Biochemist: The target is a HEAT repeat domain-containing protein, with this sequence: MKLSEILNKDDKALFSVCLKVLGETEFNKVKAKAIAAALHCAKDSSELKKVNIARRAINSVLTAELKRKGITNWRQLLNK

The starting minibinder is: SEEEEEEEEIEKKADRFAEIIEAEAKARGFSESQIAQLKAIRYALFALTGGVGNVEGVKELMRLLVEELEAQQQ

Computed backbone of the complex, before any changes:
Amino acid sequence: MKLSEILNKDDKALFSVCLKVLGETEFNKVKAKAIAAALHCAKDSSELKKVNIARRAINSVLTAELKRKGITNWRQLLNK
Amino acid sequence: SEEEEEEEEIEKKADRFAEIIEAEAKARGFSESQIAQLKAIRYALFALTGGVGNVEGVKELMRLLVEELEAQQQ
């Protein structure tokens, strides 16, 4: 997996929606949860697997938090 | 090529980000195993911060991470 694929625009879009919905303070707390999940999920994996597993764990935590706020299709909130 | 140059810049920034994370994790008493894991996933952590590795942002995230890990142990 290339590093440029890890920093793709879908991830950036998800992060943008999280900031809008949660606000800066709550999003920072959710980031901490996402990192904790990534540490747990990536344990004992090869380096490339660790990065991919960590990315998926982060996205899973973020989407679950949005779902808890009643947002199941976060892509519909993308606008400028 | 521009793609190769961009990839090199991302790696450089993620490595610098990992250095900041390591310093802050050591200051906060993270185990060597935890620090190794944070460094191994540095690219994912770098992405989560929007590709910006500022020291003050890392300090706040590490503080909140400590709180979250302690809460999970309860």

Structural biologist: All structures and outcomes here are computed predictions, unconfirmed by measurement.

Biochemist: What happens when the binder changes from L to I at position 64 and L to F at position 69?

Structural biologist: That variant comes out far behind the start in the prediction. Both leucines sit on binder helix 3, L64 against target N28 and K29, and L69 against target A36. The replacements remain hydrophobic, so shape may matter, but the variant cannot be placed reliably on the target.

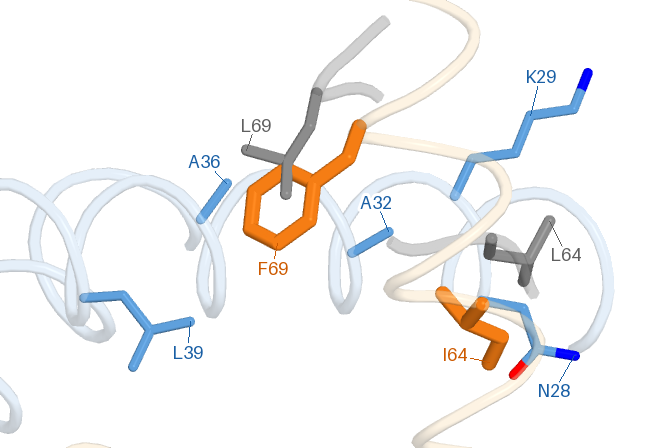
L to I at position 64 and L to F at position 69, old side chains gray and new ones orange, with target residues including N28, K29 and A36 in blue. Dashes in these pictures mark polar contacts in a single prediction; a bond that most other predictions lack is treated as absent in the text.

Biochemist: What about E to H at position 7 and L to V at position 64?

Structural biologist: It is far inferior by the score, so the start remains the incumbent. Binder E7, on helix 1, originally hydrogen-bonds to target S4. Disturbing that bond or shortening residue 64 could hurt, though the new contacts are too uncertain to tell.

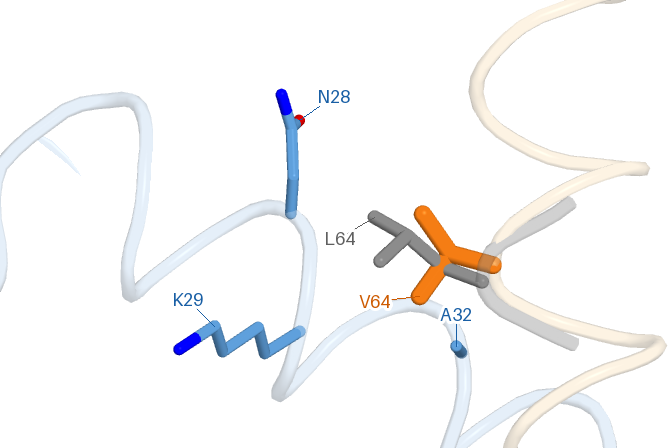
L to V at position 64, with target N28, K29 and A32.

Biochemist: And Q to I at position 34, Q to T at position 37, E to H at position 68 and E to K at position 70?

Structural biologist: This comes out ahead in the prediction, and all four changes carry forward. On binder helix 2, the glutamines had little steady contact, whereas I34 and T37 both rest against target L39. Covering that leucine with nonpolar groups plausibly helps, although no change is isolated. Binder H68 keeps target K33 but loses A32, and residue 70 makes no lasting contact either way.

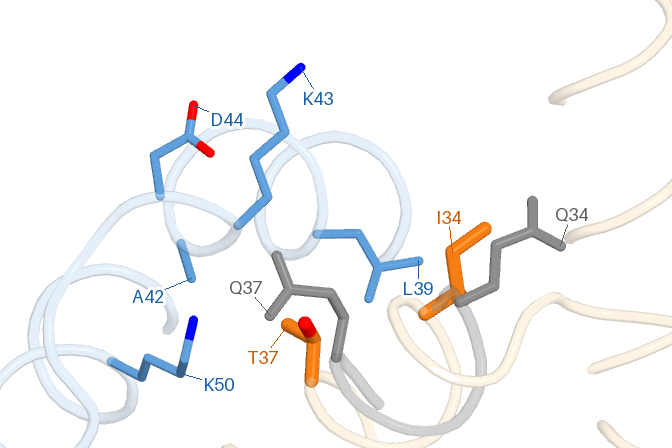
Q to T at position 37 and Q to I at position 34, with target L39, K43 and K50.

Biochemist: How do Y to N at position 43 and L to I at position 65 fare?

Structural biologist: By the score, the variant is far inferior to the new incumbent. Binder Y43 had lain against target L3 and I6, and binder L65 against target I35 and A36. Losing the ring or moving a branch may spoil that hydrophobic fit, but no dependable arrangement emerges.

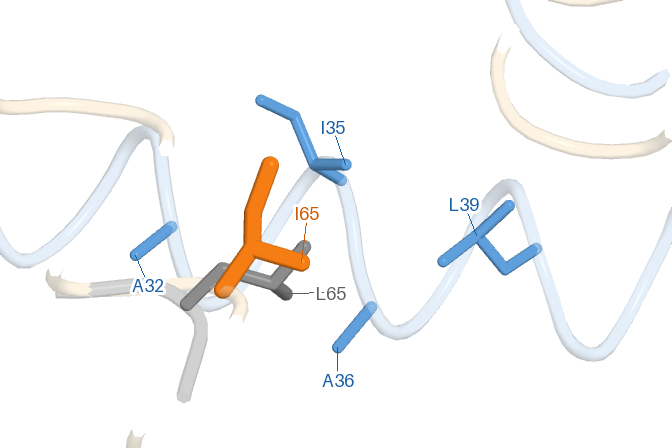
L to I at position 65, overlaid on the incumbent's pose, with target I35, A36 and L39.

Biochemist: Suppose we take E to D at position 11 and I to L at position 34?

Structural biologist: The prediction puts it about level, and the incumbent stays. Binder D11 still meets target L3, and binder L34 still meets target L39, although binder I10 loses its contact with L3. Both positions appear to tolerate these similar side chains.

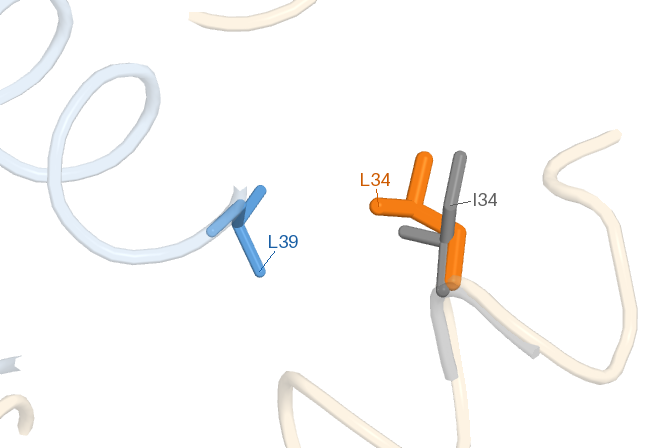
I to L at position 34, with target L39.

Biochemist: What of E to Q at position 11, L to F at position 38, L to D at position 45 and L to A at position 48?

Structural biologist: That comes out far behind in the prediction, with no trustworthy placement. In the incumbent, L48 nestles among target F15, K31, I35 and I58, while binder E11, L38 and L45 touch target L3, L39 and I35 respectively. Alanine probably leaves a hollow, and aspartate would put a charge against a nonpolar surface.

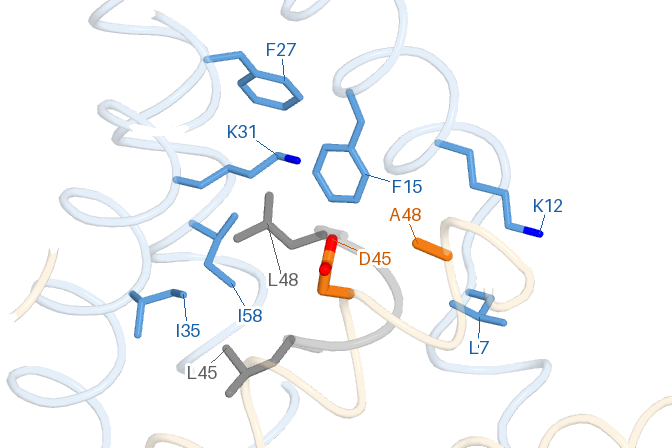
L to A at position 48 and L to D at position 45, overlaid on the incumbent's pose, with target F15, K31, I35 and I58.

Biochemist: And L to A at position 45 with L to P at position 65?

Structural biologist: The pair is far inferior by the score. Both binder leucines had contacted target I35. Alanine offers less surface, and proline, lacking a backbone amide hydrogen, may disrupt helix 3. Those are inferences, since the variant's position on the target is unresolved.

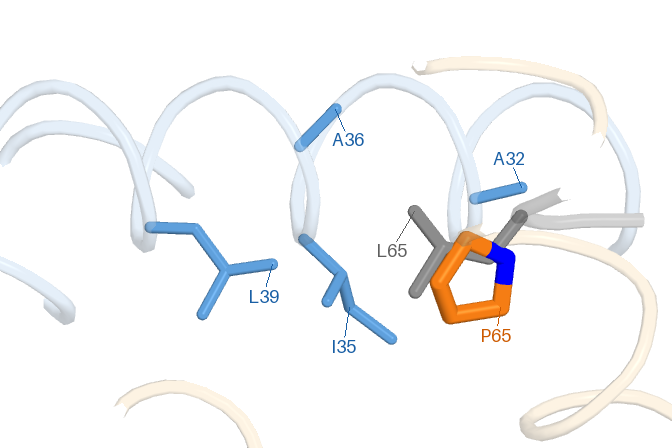
L to P at position 65, overlaid on the incumbent's pose, with target I35, A36 and L39.

Biochemist: How about T to Q at position 37, A to P at position 40, L to E at position 64 and H to E at position 68?

Structural biologist: In the prediction it comes out behind. Binder Q37 only grazes target L39, and binder I34 loses that leucine, though binder I41 picks it up. Binder E64 merely brushes target N28 and K29. Binder P40 keeps target K50, and binder E68 regains target A32. Looser packing or proline strain in helix 2 could be responsible.

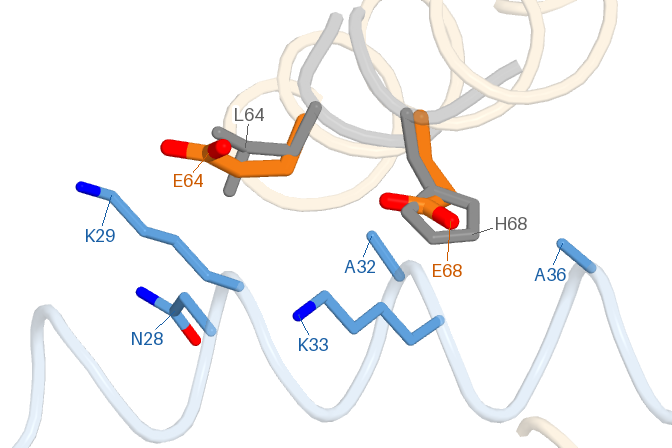
H to E at position 68 and L to E at position 64, with target N28, K29, A32 and K33.

Biochemist: What follows from E to Y at position 7, I to Y at position 10, I to A at position 41 and L to H at position 45?

Structural biologist: The result is far inferior by the score, and its contacts cannot be read with confidence. Binder E7 and I10 had engaged the region around target L3, binder I41 had met target K50 and A54, and binder L45 target I35. Added bulk on helix 1 and reduced hydrophobic surface on helix 2 are both possible causes.

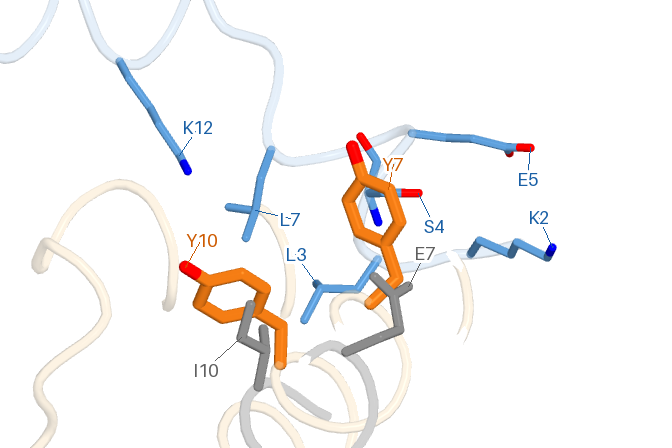
E to Y at position 7 and I to Y at position 10, overlaid on the incumbent's pose, with target L3, S4 and L7.

Biochemist: And A to L at position 44 with L to M at position 48?

Structural biologist: This variant is superior by the score and becomes the incumbent. Binder A44 scarcely reached the target, whereas L44 extends from helix 2 to target L7, A54 and R55. Binder M48 retains target F15, K31 and I58, gives up I35, and adds a backbone hydrogen bond with K31. Binder T37 also gains a hydrogen bond to target K50. The pair probably fills the available space better, but the credit cannot be divided.

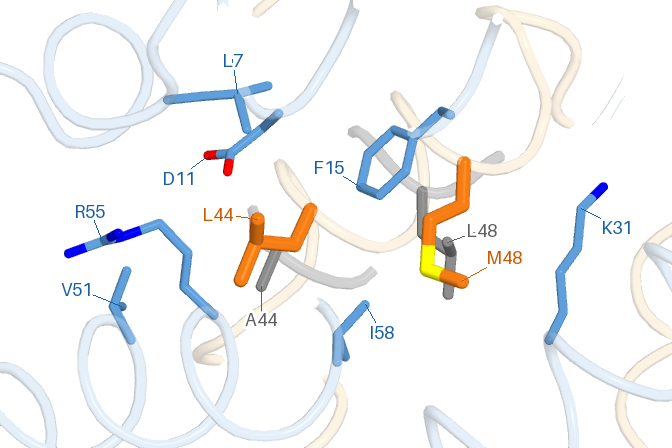
L to M at position 48 and A to L at position 44, with target L7, F15, K31, R55 and I58.

Biochemist: What about L to W at position 44 and L to Y at position 64?

Structural biologist: It comes out far behind in the prediction. Binder W44 keeps target L7 and R55 and adds I6, D11, F15 and V51, while binder residue 64 shifts from target N28 to K29 and A32. The broader contacts don't explain the loss, though the large rings may fit awkwardly.

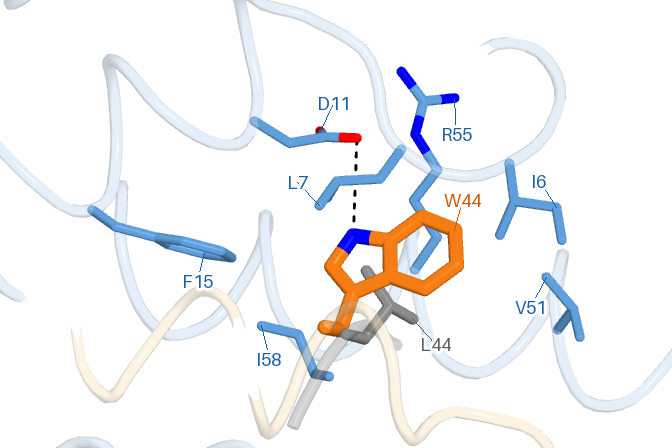
L to W at position 44, with target L7, D11, F15 and R55.

Biochemist: How do K to R at position 13 and S to E at position 33 compare?

Structural biologist: They come out ahead in the prediction, and both join the incumbent. Binder S33, on helix 2, hardly reached target K43. E33 lies against it, forms a salt bridge with target K50 and hydrogen-bonds to the backbone of target D44. The lysines plausibly outweigh repulsion from D44's nearby negative charge. Binder E11 also gains a hydrogen bond to the backbone of target L3. Binder residue 13 has no steady contact before or after, but could contribute indirectly.

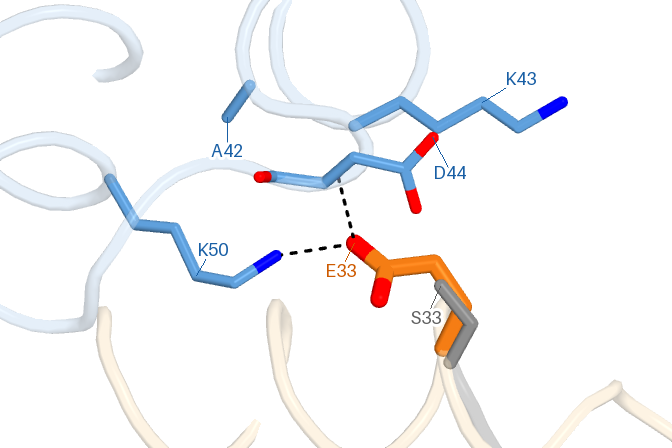
S to E at position 33, with target K43, D44 and K50.

Biochemist: And I to A at position 10 with V to Q at position 58?

Structural biologist: By the score, that is far inferior. Binder I10 had pressed against target L3, which alanine only skims, and binder L64 loses target N28. Binder residue 58 stays off the interface, though glutamine there might unsettle the binder's own fold, so either change could matter.

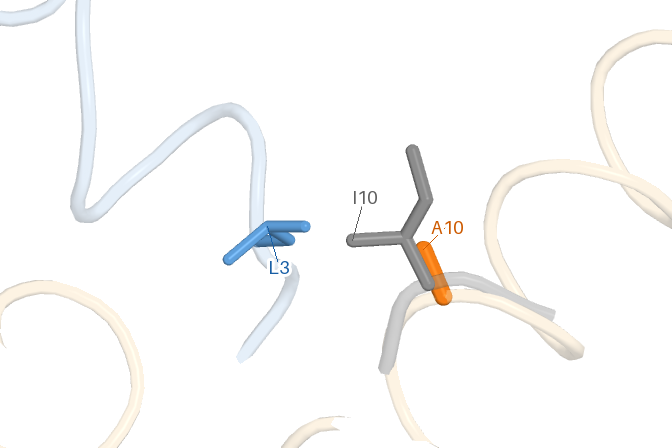
I to A at position 10, with target L3.

Biochemist: What happens with E to Q at position 7, M to I at position 48, L to V at position 61 and Q to V at position 72?

Structural biologist: The variant is inferior by the score. Binder I48 trades packing against target K31 for I35 while keeping the backbone hydrogen bond, and the shorter binder V61 largely withdraws from target I35. Binder positions 7 and 72 remain marginal. Binder E11 and E33 also lose their hydrogen bonds to the target backbone, so several small losses may add up.

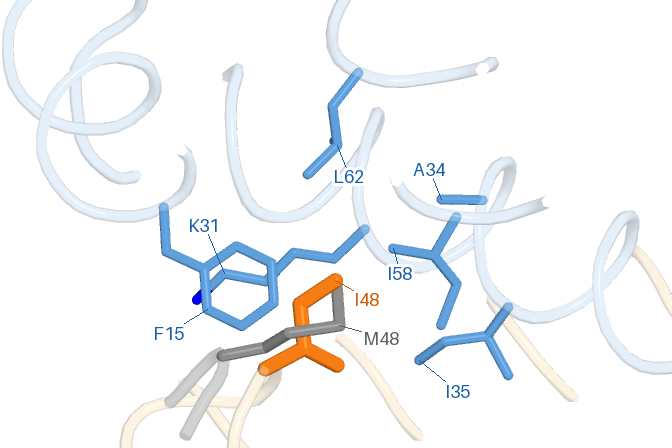
M to I at position 48, with target F15, K31, I35 and I58.

Biochemist: How about E to N at position 7, L to P at position 38, I to V at position 41 and L to Y at position 64?

Structural biologist: That comes out far behind in the prediction, without a credible bound arrangement. Binder E7 was peripheral, but binder L38 had covered target L39, binder I41 target A54, and binder L64 target N28 and K29. Proline within helix 2 is one likely culprit among several.

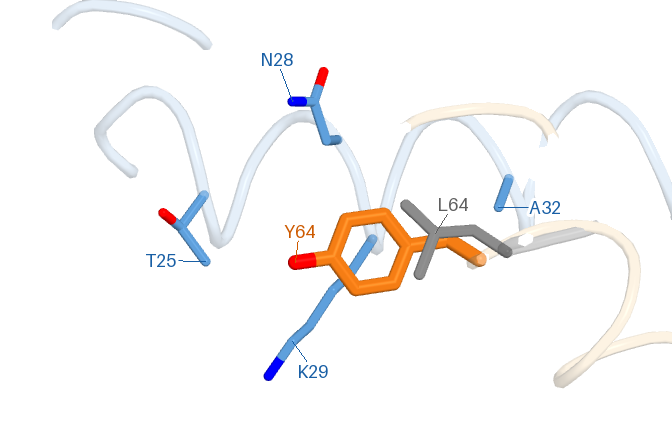
L to Y at position 64, with target N28, K29 and A32.

Biochemist: And E to V at position 33, L to N at position 44, L to T at position 64 and Q to Y at position 72?

Structural biologist: It is far inferior to the incumbent by the score. Binder V33 still touches target K43 but loses the salt bridge and hydrogen bond, and binder N44 only brushes target R55, where leucine had rested. Binder T64 moves to target A32. New contacts from binder Y72 to target A36, A37 and H40 apparently cannot compensate.

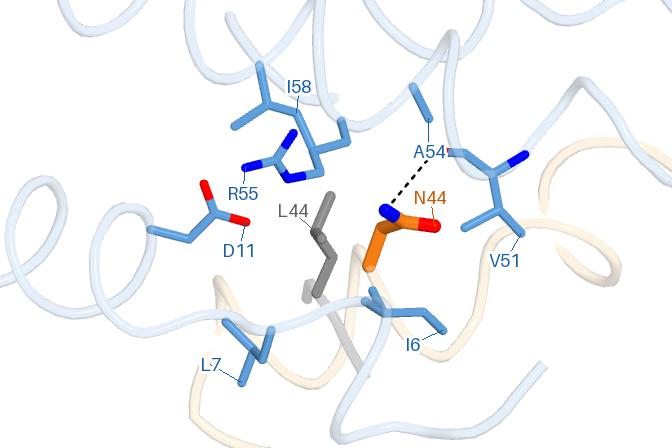
L to N at position 44, with target V51, A54, R55 and I58.

Biochemist: Which design is best overall?

Structural biologist: The incumbent carrying R13, E33, I34, T37, L44, M48, H68 and K70. It comes out far ahead of the start in the prediction, with a confidently modelled interface. Its sequence is: SEEEEEEEEIEKRADRFAEIIEAEAKARGFSEEIIATLKAIRYLLFAMTGGVGNVEGVKELMRLLVEHLKAQQQ

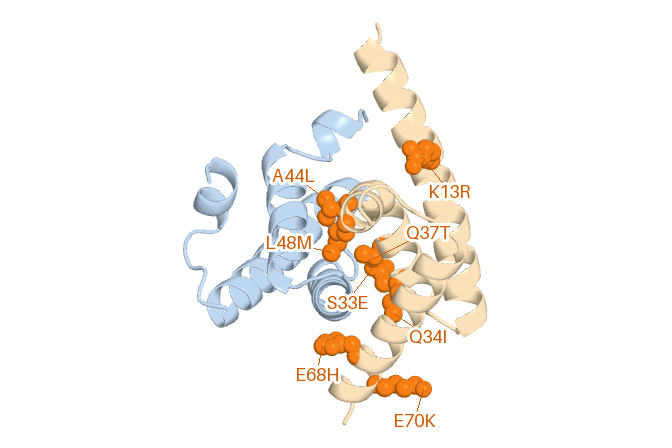
The whole final complex, target pale blue and binder pale orange, with side chains that differ from the start as orange spheres.

Biochemist: So what does this target want from a binder?

Structural biologist: The predictions favor a largely hydrophobic face on helix 2. Target L39 suits isoleucine or leucine at binder position 34, alongside T37 and L38. Binder I41 and L45 cover target A54 and I35. Leucine at 44, against target R55, is favored together with methionine at 48, among target F15, K31 and I58. At the polar edge, glutamate at 33 and threonine at 37 pair with target K50.

On the flanks, the predictions favor keeping binder I10, E11 and Y43 against target L3, binder L61 and L65 against target I35, and binder L64 beside target N28 and K29. Every variant replacing L64 comes out behind, though always with other changes present. With that same caution, the predictions argue against prolines in the contacting helices, small or polar substitutes for the interface's hydrophobic residues, and tryptophan at binder position 44, despite its wider reach.